Client: The target is an acyl carrier protein from Saccharothrix, possibly just one domain of it. Its site mixes acidic side chains with hydrophobic ones, across helices and loops. How does an antibody cover the greasy parts without stranding a charge away from water?

Target: MSVEIVNAISTVIRELIPEYEGDIDLSSNFEEMGVDSLSRVDLVVALEREFSVTIPDSVLAELTTVGDLVAFVESAETAGSVAR

Starting antibody Fv: VH: QVQLQESGPGLVKPSETLSLTCTVSGGSISSSVLIWGWIRQPPGKGLEWIGSIYYGGSTNYNPSLKSRVTISVDTSKNQFSLKMNSMTAADTAVYYCARLGVQYIEESDTFRPSRVDYWGQGTLVTVSS VL: QSALTQPPSVSGAPGQRVAISCTGSSANIGAGNNVHWYQQLPRTAPKLLIYGNSKRPSGVPDRFSGSQSGTSASLVITGLQPEDEADYFCQSYDNSVSGLVFGTGTKVTVL

Predicted starting complex, target first:
């Protein structure tokens, strides 16, 4: 799970910020990699689709590192499980 | 990858306060979006949820224990803690710290604990005079 | 206080099928809250076995399966192995206590 999530994040960041040449790991800081607020939205949308999770705006505002995002996706409950 | 380890006294006298600490490794407790919790198991019996803490300091406690329980976070040490007052023999149990799954409730824009993703090793706390 | 009800014990010979029921209420399973299952080997911490009613974490054999219907859930073990001898607990979220609720536990004995 974690490896799959890290790989997905890396793939999307390489697409969004093709000039970034550094390593991408759990400690990588979004701001330092040049992932701005708009790019963060694109990253989140990609992960929501791939892993069938919801990443709300309040979580998006708290994202600092790749590790933060990995931990949330890993811990999130799969969509559609709560009945009315 | 994430590992949790409880520490604290194994023996507590009746009426005294239990204080336990959970040290997190392989992940950060200062992650803004995770839920951490405490669960206990009396010897030979079932599991009881004690409470949880969202990283921002919001707590939720089992109503049967709420008056005696405090859960807190120390981000500088990558730790969270349990304090339980007025211990009795009925509180003798193995105490587990945990990282909990997070469920987002879209209708109210809120989060709640769901499953237990990672359990600590557990520490036996005996309450005896 | 509130607990999900499980049979105290079930047993089977190696290779057999055993099922463990988990009965809740309208405040938990009946409210549509997911059911999770934990295996606890002797003198060890529990570990996640089934989550989201029926999903298996990586490393859990497919002979373990979970299901949910109405206010109840079930864990099924097929091809029972000696190493499956353990305590099994179901768990859900209870709206009335706004927190986690666990089952009473089932000891599986392999004959």
């Amino acid at each position: 799970m974690s490896v799959e999530i890290v790989n997905a994040i890396s793939t999307v960041i390489r697409e969004l910020i093709p000039e970034y040449e550094g390593d991408i790991d759990l400690s990588s800081n979004f701001e330092e990699m040049g992932v701005d607020s708009l790019s963060r939205v694109d990253l989140v949308v990609a992960l929501e689709r791939e892993f069938s999770v919801t990443i709300p705006d309040s979580v998006l505002a708290e994202l600092t590192t790749v590790g933060d995002l990995v931990a949330f996706v890993e811990s999130a409950e799969t969509a559609g499980s709560v009945a009315r | 990858q994430v590992q949790l380890q409880e520490s604290g006294p194994g023996l507590v006298k009746p009426s005294e306060t239990l204080s336990l600490t959970c040290t997190v490794s392989g992940g950060s407790i200062s992650s803004s979006v995770l839920i951490w919790g405490w669960i206990r198991q009396p010897p030979g019996k079932g599991l009881e949820w004690i409470g949880s803490i969202y990283y921002g300091g919001s707590t939720n406690y089992n109503p049967s224990l709420k008056s005696r329980v405090t859960i807190s976070v120390d981000t500088s040490k990558n730790q969270f803690s349990l304090k339980m007052n007025s211990m009795t023999a009925a509180d003798t149990a193995v105490y587990y710290c945990a990282r909990l799954g997070v469920q987002y409730i879209e209708e109210s824009d809120t989060f709640r604990p769901s499953r237990v993703d990672y359990w600590g090793q557990g520490t036996l706390v005996t309450v005896s005079s | 206080q509130s607990a999900l009800t499980q049979p105290p014990s079930v047993s089977g010979a190696p290779g057999q099928r055993v099922a463990i029921s988990c009965t809740g209420s309208s405040a938990n399973i009946g409210a549509g809250n997911n059911v999770h299952w934990y295996q606890q080997l002797p003198r060890t911490a529990p570990k996640l076995l089934i989550y989201g009613n029926s999903k298996r974490p990586s490393g859990v054999p497919d002979r373990f399966s979970g299901s949910q219907s109405g206010t109840s859930a079930s864990l099924v073990i097929t091809g029972l192995q000696p190493e499956d001898e353990a305590d099994y607990f179901c768990q859900s979220y209870d709206n009335s206590v706004s927190g986690l609720v666990f089952g009473t536990g089932t000891k599986v004995t392999v004959l």

Consultant: That depends on the shape and chemistry of each side chain. Every structure here is a model, and every effect on binding is computed from those models rather than measured. H: and L: mark the antibody's heavy and light chains, each numbered sequentially, and target residues have no prefix. Each trial is compared with the parent, the best design so far.

Client: What does H:S114Y, in CDR-H3, do?

Consultant: Predicted affinity falls. The serine hydrogen-bonds to E77, whereas the tyrosine variant has no reliable pose. Tyrosine keeps a hydroxyl but holds it much farther from the backbone, probably too far for this close contact.

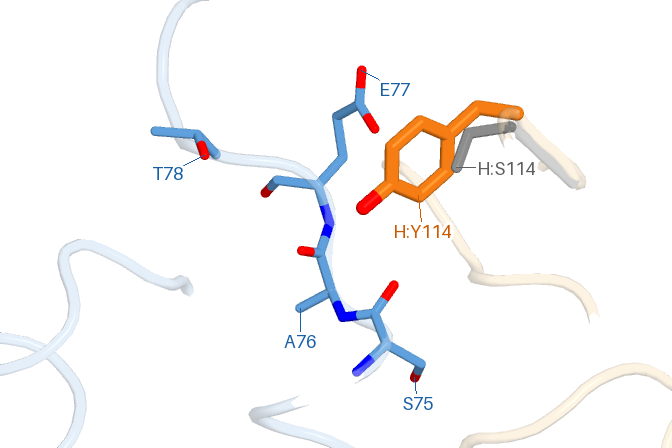
H:S114Y is laid onto the parent's pose near E77 and T78, with the old side chain gray, the new one orange and target residues blue. Throughout, dashed lines are the polar contacts of just the one model drawn; the text follows the consensus of the predictions, so the two can differ.

Client: And H:L100W, in the same loop?

Consultant: The modelled interface deteriorates. The leucine only grazes S75, and with tryptophan the complex cannot be placed confidently. So little contact is at stake that the ring may instead be disturbing the loop itself.

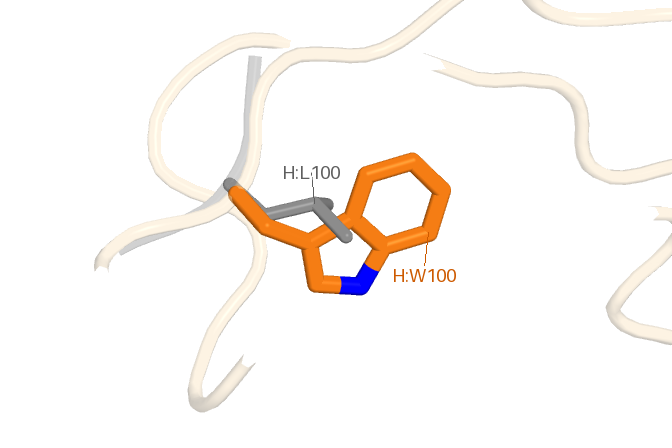
H:L100W is shown with no target residue close enough to draw.

Client: How about H:S32R in CDR-H1?

Consultant: Predicted affinity drops. The serine rests against E62, so arginine might seem a natural partner, but no dependable pose emerges. The contacts do not explain why. A nearby opposite charge is no guarantee of a salt bridge.

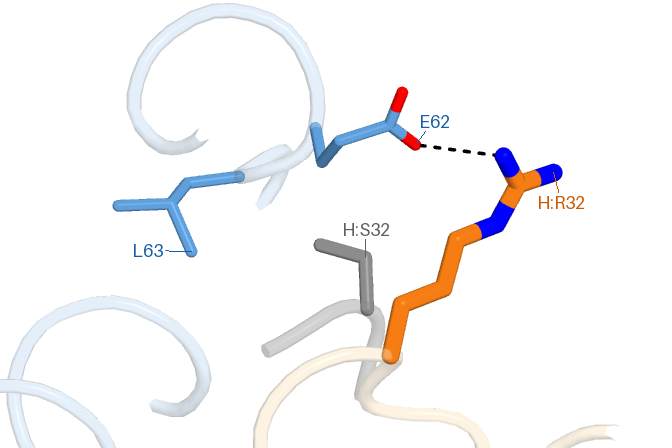
H:S32R is shown beside E62 and L63.

Client: What if H:L34K, H:R99Y and H:R112K go in together?

Consultant: The modelled interface deteriorates, and the pose becomes uncertain. In the parent, H:L34 of CDR-H1 packs against A71 and H:R99 of CDR-H3 forms a salt bridge with E74, while H:R112 has no consistent contact. Putting a charge against alanine or removing the bridge could each be costly, but this trial cannot separate them.

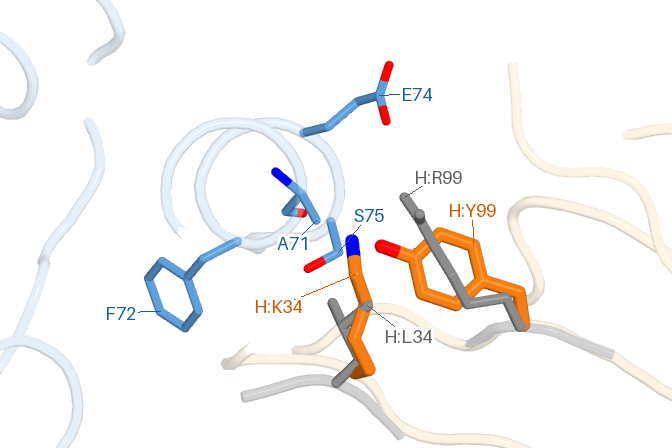
H:R99Y and H:L34K are laid onto the parent's pose near A71, F72, E74 and S75.

Client: What happens with H:L100M?

Consultant: Predicted affinity is about unchanged, so the parent stays. Methionine brushes S75 just as leucine does, and elsewhere H:V33 picks up contact with E62. A flexible chain of roughly leucine's size seems to fit where tryptophan does not.

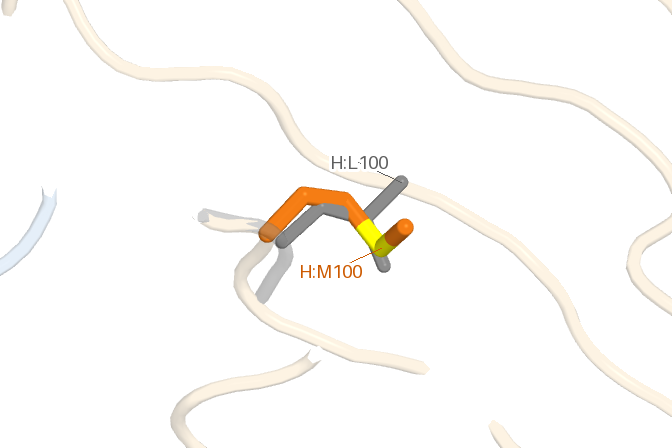
H:L100M is shown without any target residue in drawing range.

Client: And H:D117I, near the end of CDR-H3?

Consultant: The modelled interface holds level, and the substitution is not kept. The aspartate lies at the fringe of E74 and S75, while isoleucine packs against S75. Removing an acid near E74 sounds helpful, but here it brings no clear gain.

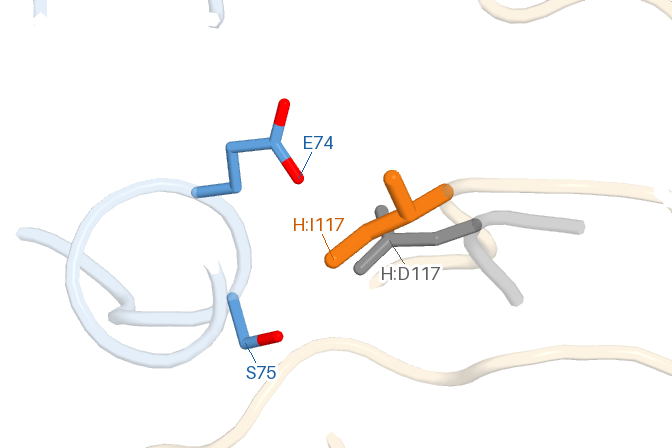
H:D117I is shown with E74 and S75.

Client: How does H:D117N compare?

Consultant: Here predicted affinity falls. The aspartate's faint contacts give way to an unsettled pose. Isoleucine removes the same charge without harm, so charge loss alone is not the explanation, and the contacts offer no other.

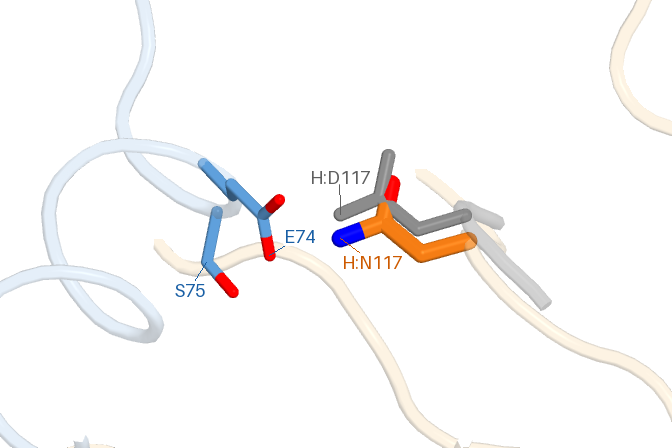
H:D117N is shown next to E74 and S75.

Client: What about H:Y104S in CDR-H3?

Consultant: The modelled interface deteriorates. The tyrosine lies against T54 and P56, and the serine variant finds no trustworthy pose. Aromatic faces pack well on proline rings, and serine probably offers too little surface to substitute.

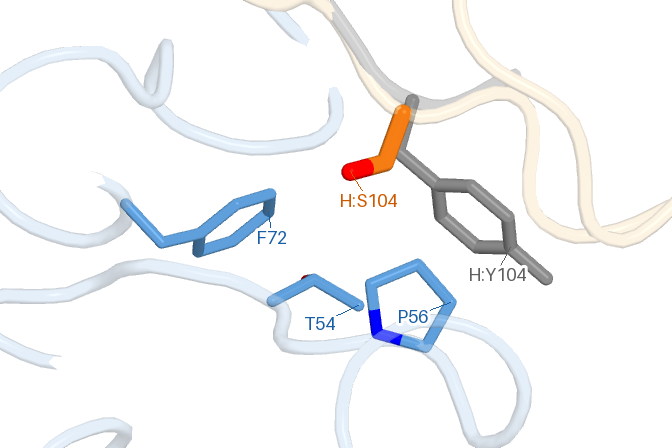
H:Y104S is shown with T54, P56 and F72.

Client: Suppose H:S32R, H:R99H and H:S114R are combined.

Consultant: Predicted affinity falls, with no clear placement of the complex. The changes affect the parent's packing on E62, its salt bridge to E74 and its hydrogen bond to E77, respectively. H:S32R is unfavorable alone, so the other two cannot be judged from this.

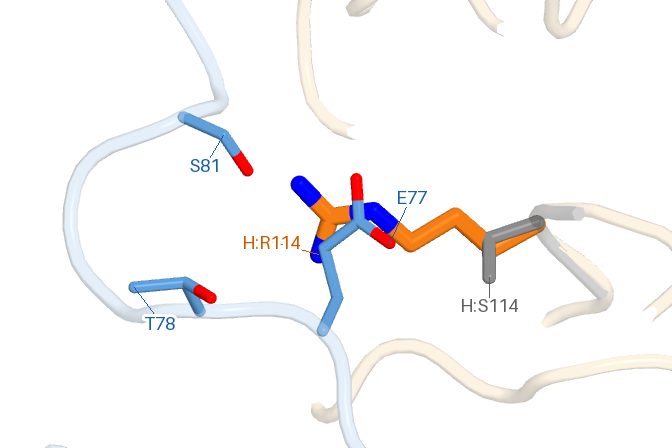
H:S114R is laid onto the parent's pose near E77, T78 and S81.

Client: What does H:F111V do in CDR-H3?

Consultant: It makes the modelled interface deteriorate. Phenylalanine covers P56 and V59, and with valine the pose is in doubt. Both residues are hydrophobic, which suggests that this patch also needs the ring's reach and breadth.

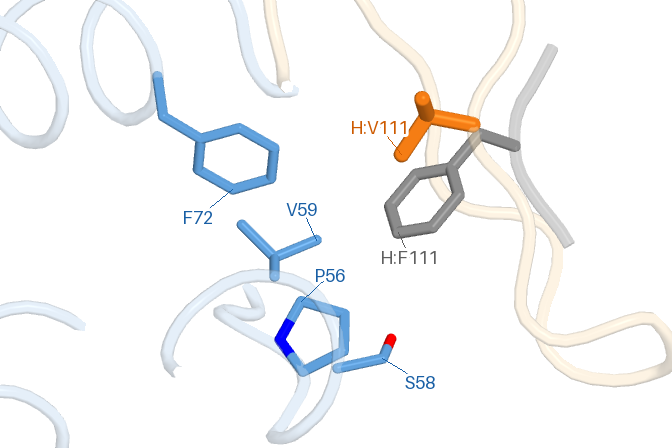
H:F111V is shown with P56, S58, V59 and F72.

Client: And H:V33F in CDR-H1, with H:Q103N in CDR-H3?

Consultant: Predicted affinity rises, and this becomes the parent. The valine packs on V59 and F72; phenylalanine keeps those partners and extends to S58 and E62. The asparagine sits against E77, as the glutamine does. Fuller coverage of the hydrophobic patch is a plausible cause, though neither substitution is tested alone.

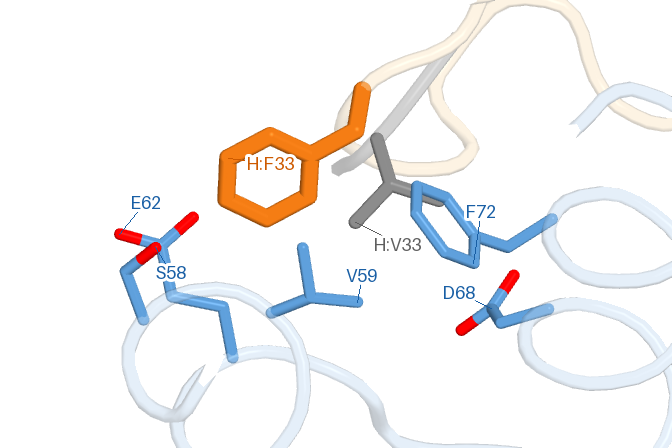
H:V33F is shown with S58, V59, E62, D68 and F72.

Client: On the light chain, what does L:G52Q do?

Consultant: The modelled interface improves, and the substitution carries forward. This CDR-L2 glycine has no steady contact, whereas glutamine packs against E77 and T78 and hydrogen-bonds to both the backbone and side chain of T78. A neutral amide that can donate and accept hydrogen bonds seems well suited to this polar loop. H:N103 also gains a hydrogen bond to E77 and L:K55 one to T78, although H:R115 loses its salt bridge with E77.

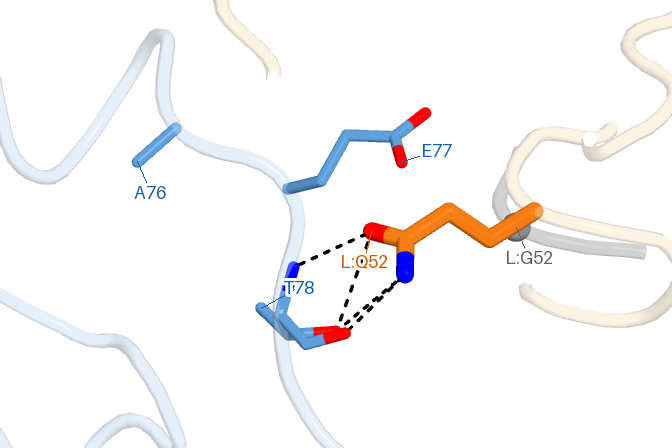
L:G52Q is shown with A76, E77 and T78.

Client: How do H:S31G, in CDR-H1, and H:N103D fare together?

Consultant: Predicted affinity falls. The serine's hydrogen bond to D68 disappears, leaving glycine only skimming E62 and D68. The aspartate still packs against E77 but lacks asparagine's hydrogen bond and puts like charges together. Either change could be responsible, and the return of the H:R115 salt bridge to E77 does not compensate.

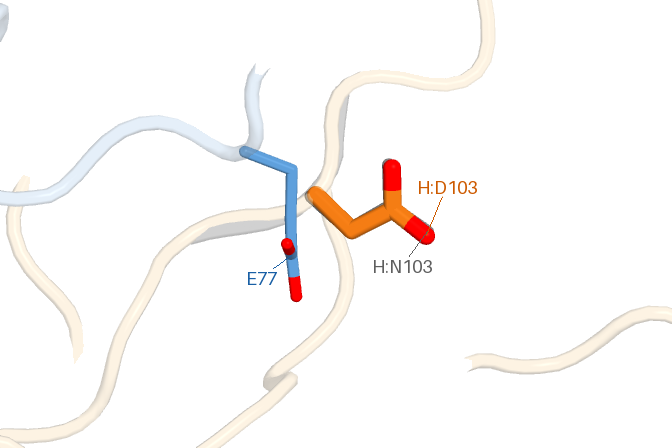
H:N103D is shown beside E77.

Client: What about H:F33W with H:S114D?

Consultant: The modelled interface deteriorates sharply, and no credible pose remains. In the parent, H:F33 fits against S58, V59, E62 and F72, while H:S114 sits against E77. Tryptophan may overfill the first site and aspartate may repel E77, but their shares of the damage are unknown.

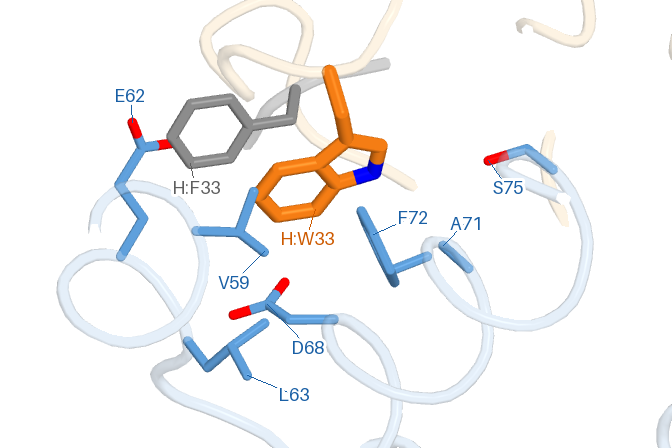
H:F33W is shown with V59, E62, L63, D68, A71, F72 and S75.

Client: And H:L34T, H:R99K and H:G101A?

Consultant: Predicted affinity falls steeply, and the pose is unresolved. The parent has H:L34 on A71, H:R99 bridging to E74 and H:G101, in CDR-H3, just reaching S75. Threonine offers less nonpolar surface, lysine keeps the charge without arginine's hydrogen-bond geometry, and alanine restricts the backbone. These modest-looking changes are costly together, though none can be singled out.

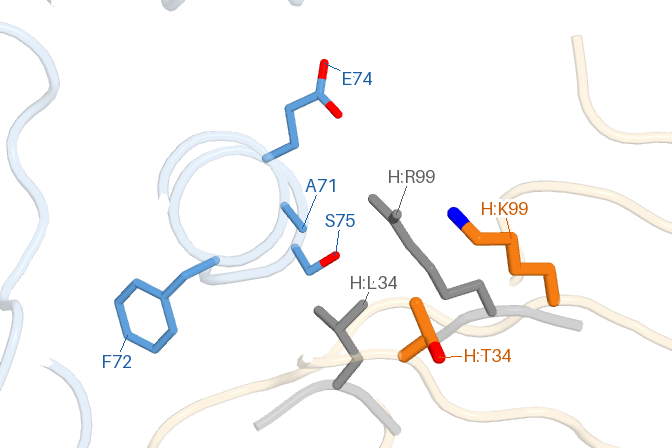
H:L34T and H:R99K are shown with A71, F72, E74 and S75.

Client: What comes of H:S31Y, H:S32K and H:D117I?

Consultant: The modelled interface improves, and all three enter the parent. At H:31, a hydrogen bond to D68 is traded for ring packing across G67, D68 and A71. At H:32, serine's glancing contact with E62 becomes lysine packing there, with hydrogen bonds to the E62 backbone and to T64. Isoleucine again goes beyond aspartate's faint contacts to pack on S75.

Elsewhere, H:R99 gains hydrogen bonds to S75 and the A71 backbone, while H:F33 loses S58 and H:N103 loses its hydrogen bond to E77. Since H:D117I alone is neutral in the starting design, the CDR-H1 pair is the likelier source of the gain. Lysine makes no salt bridge and arginine alone is unfavorable, so positive charge by itself is a poor explanation.

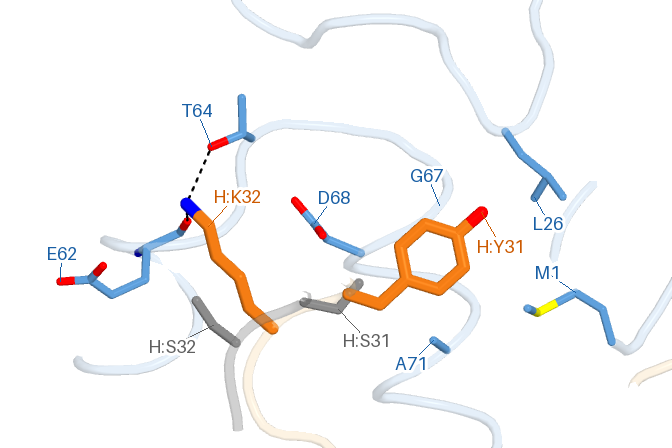
H:S31Y and H:S32K are shown with E62, T64, G67, D68 and A71.

Client: What does H:N103Y do?

Consultant: Predicted affinity rises, and the tyrosine is kept. Asparagine packs only against E77, while the ring spans E77 and T78, probably helping by covering more of the loop without adding negative charge. In addition, H:F33 reaches L63, H:R115 regains its salt bridge to E77, and L:N34 hydrogen-bonds to the T78 backbone.

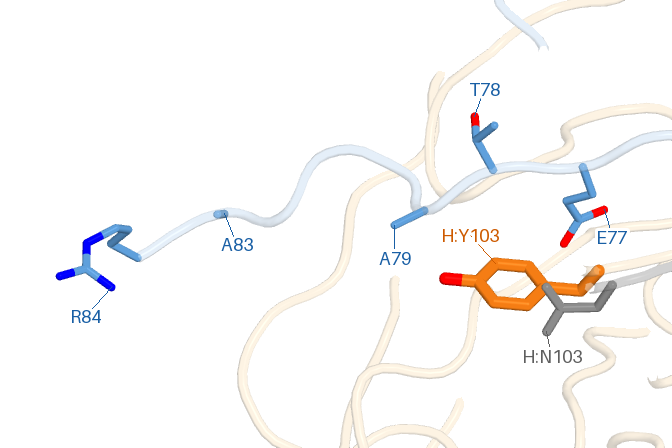
H:N103Y is shown with E77, T78, A79, A83 and R84.

Client: Which design comes out best overall?

Consultant: That one, which differs from the start by H:S31Y, H:S32K, H:V33F, H:Q103Y, H:D117I and L:G52Q. Its predicted affinity is far higher and its pose is modelled with confidence, though real binding remains untested.

Final antibody Fv: VH: QVQLQESGPGLVKPSETLSLTCTVSGGSISYKFLIWGWIRQPPGKGLEWIGSIYYGGSTNYNPSLKSRVTISVDTSKNQFSLKMNSMTAADTAVYYCARLGVYYIEESDTFRPSRVIYWGQGTLVTVSS VL: QSALTQPPSVSGAPGQRVAISCTGSSANIGAGNNVHWYQQLPRTAPKLLIYQNSKRPSGVPDRFSGSQSGTSASLVITGLQPEDEADYFCQSYDNSVSGLVFGTGTKVTVL

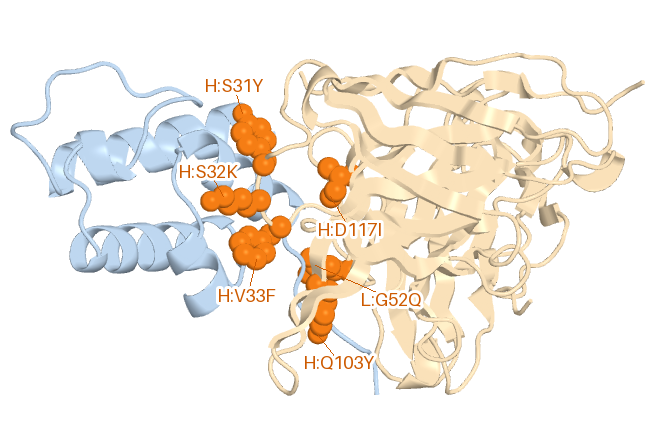
The final complex has the target in pale blue, the antibody in pale orange and the side chains that differ from the start as orange spheres.

Client: So what does this target want from a binder?

Consultant: The predictions favor aromatic rings over its hydrophobic surface: H:Y104 on P56, and H:F111 and H:F33 on V59 and F72. Beside them, H:Y31 and H:L34 cover A71, and H:K32 reaches the E62 backbone.

Around the acids they favor well-placed hydrogen-bond donors and positive charges: H:R99 at E74, and H:R115 and the small H:S114 at E77. H:V102 pairs backbone to backbone with S75 and E77, while H:Y103 and the amide of L:Q52 engage E77 and T78.

They argue against shrinking the rings at H:104 and H:111, and against H:S114Y, H:L100W, H:S32R and H:D117N. More tentatively, since the evidence comes from combined substitutions, they discourage acids facing E77, tryptophan at H:33, and replacing H:L34 or H:R99.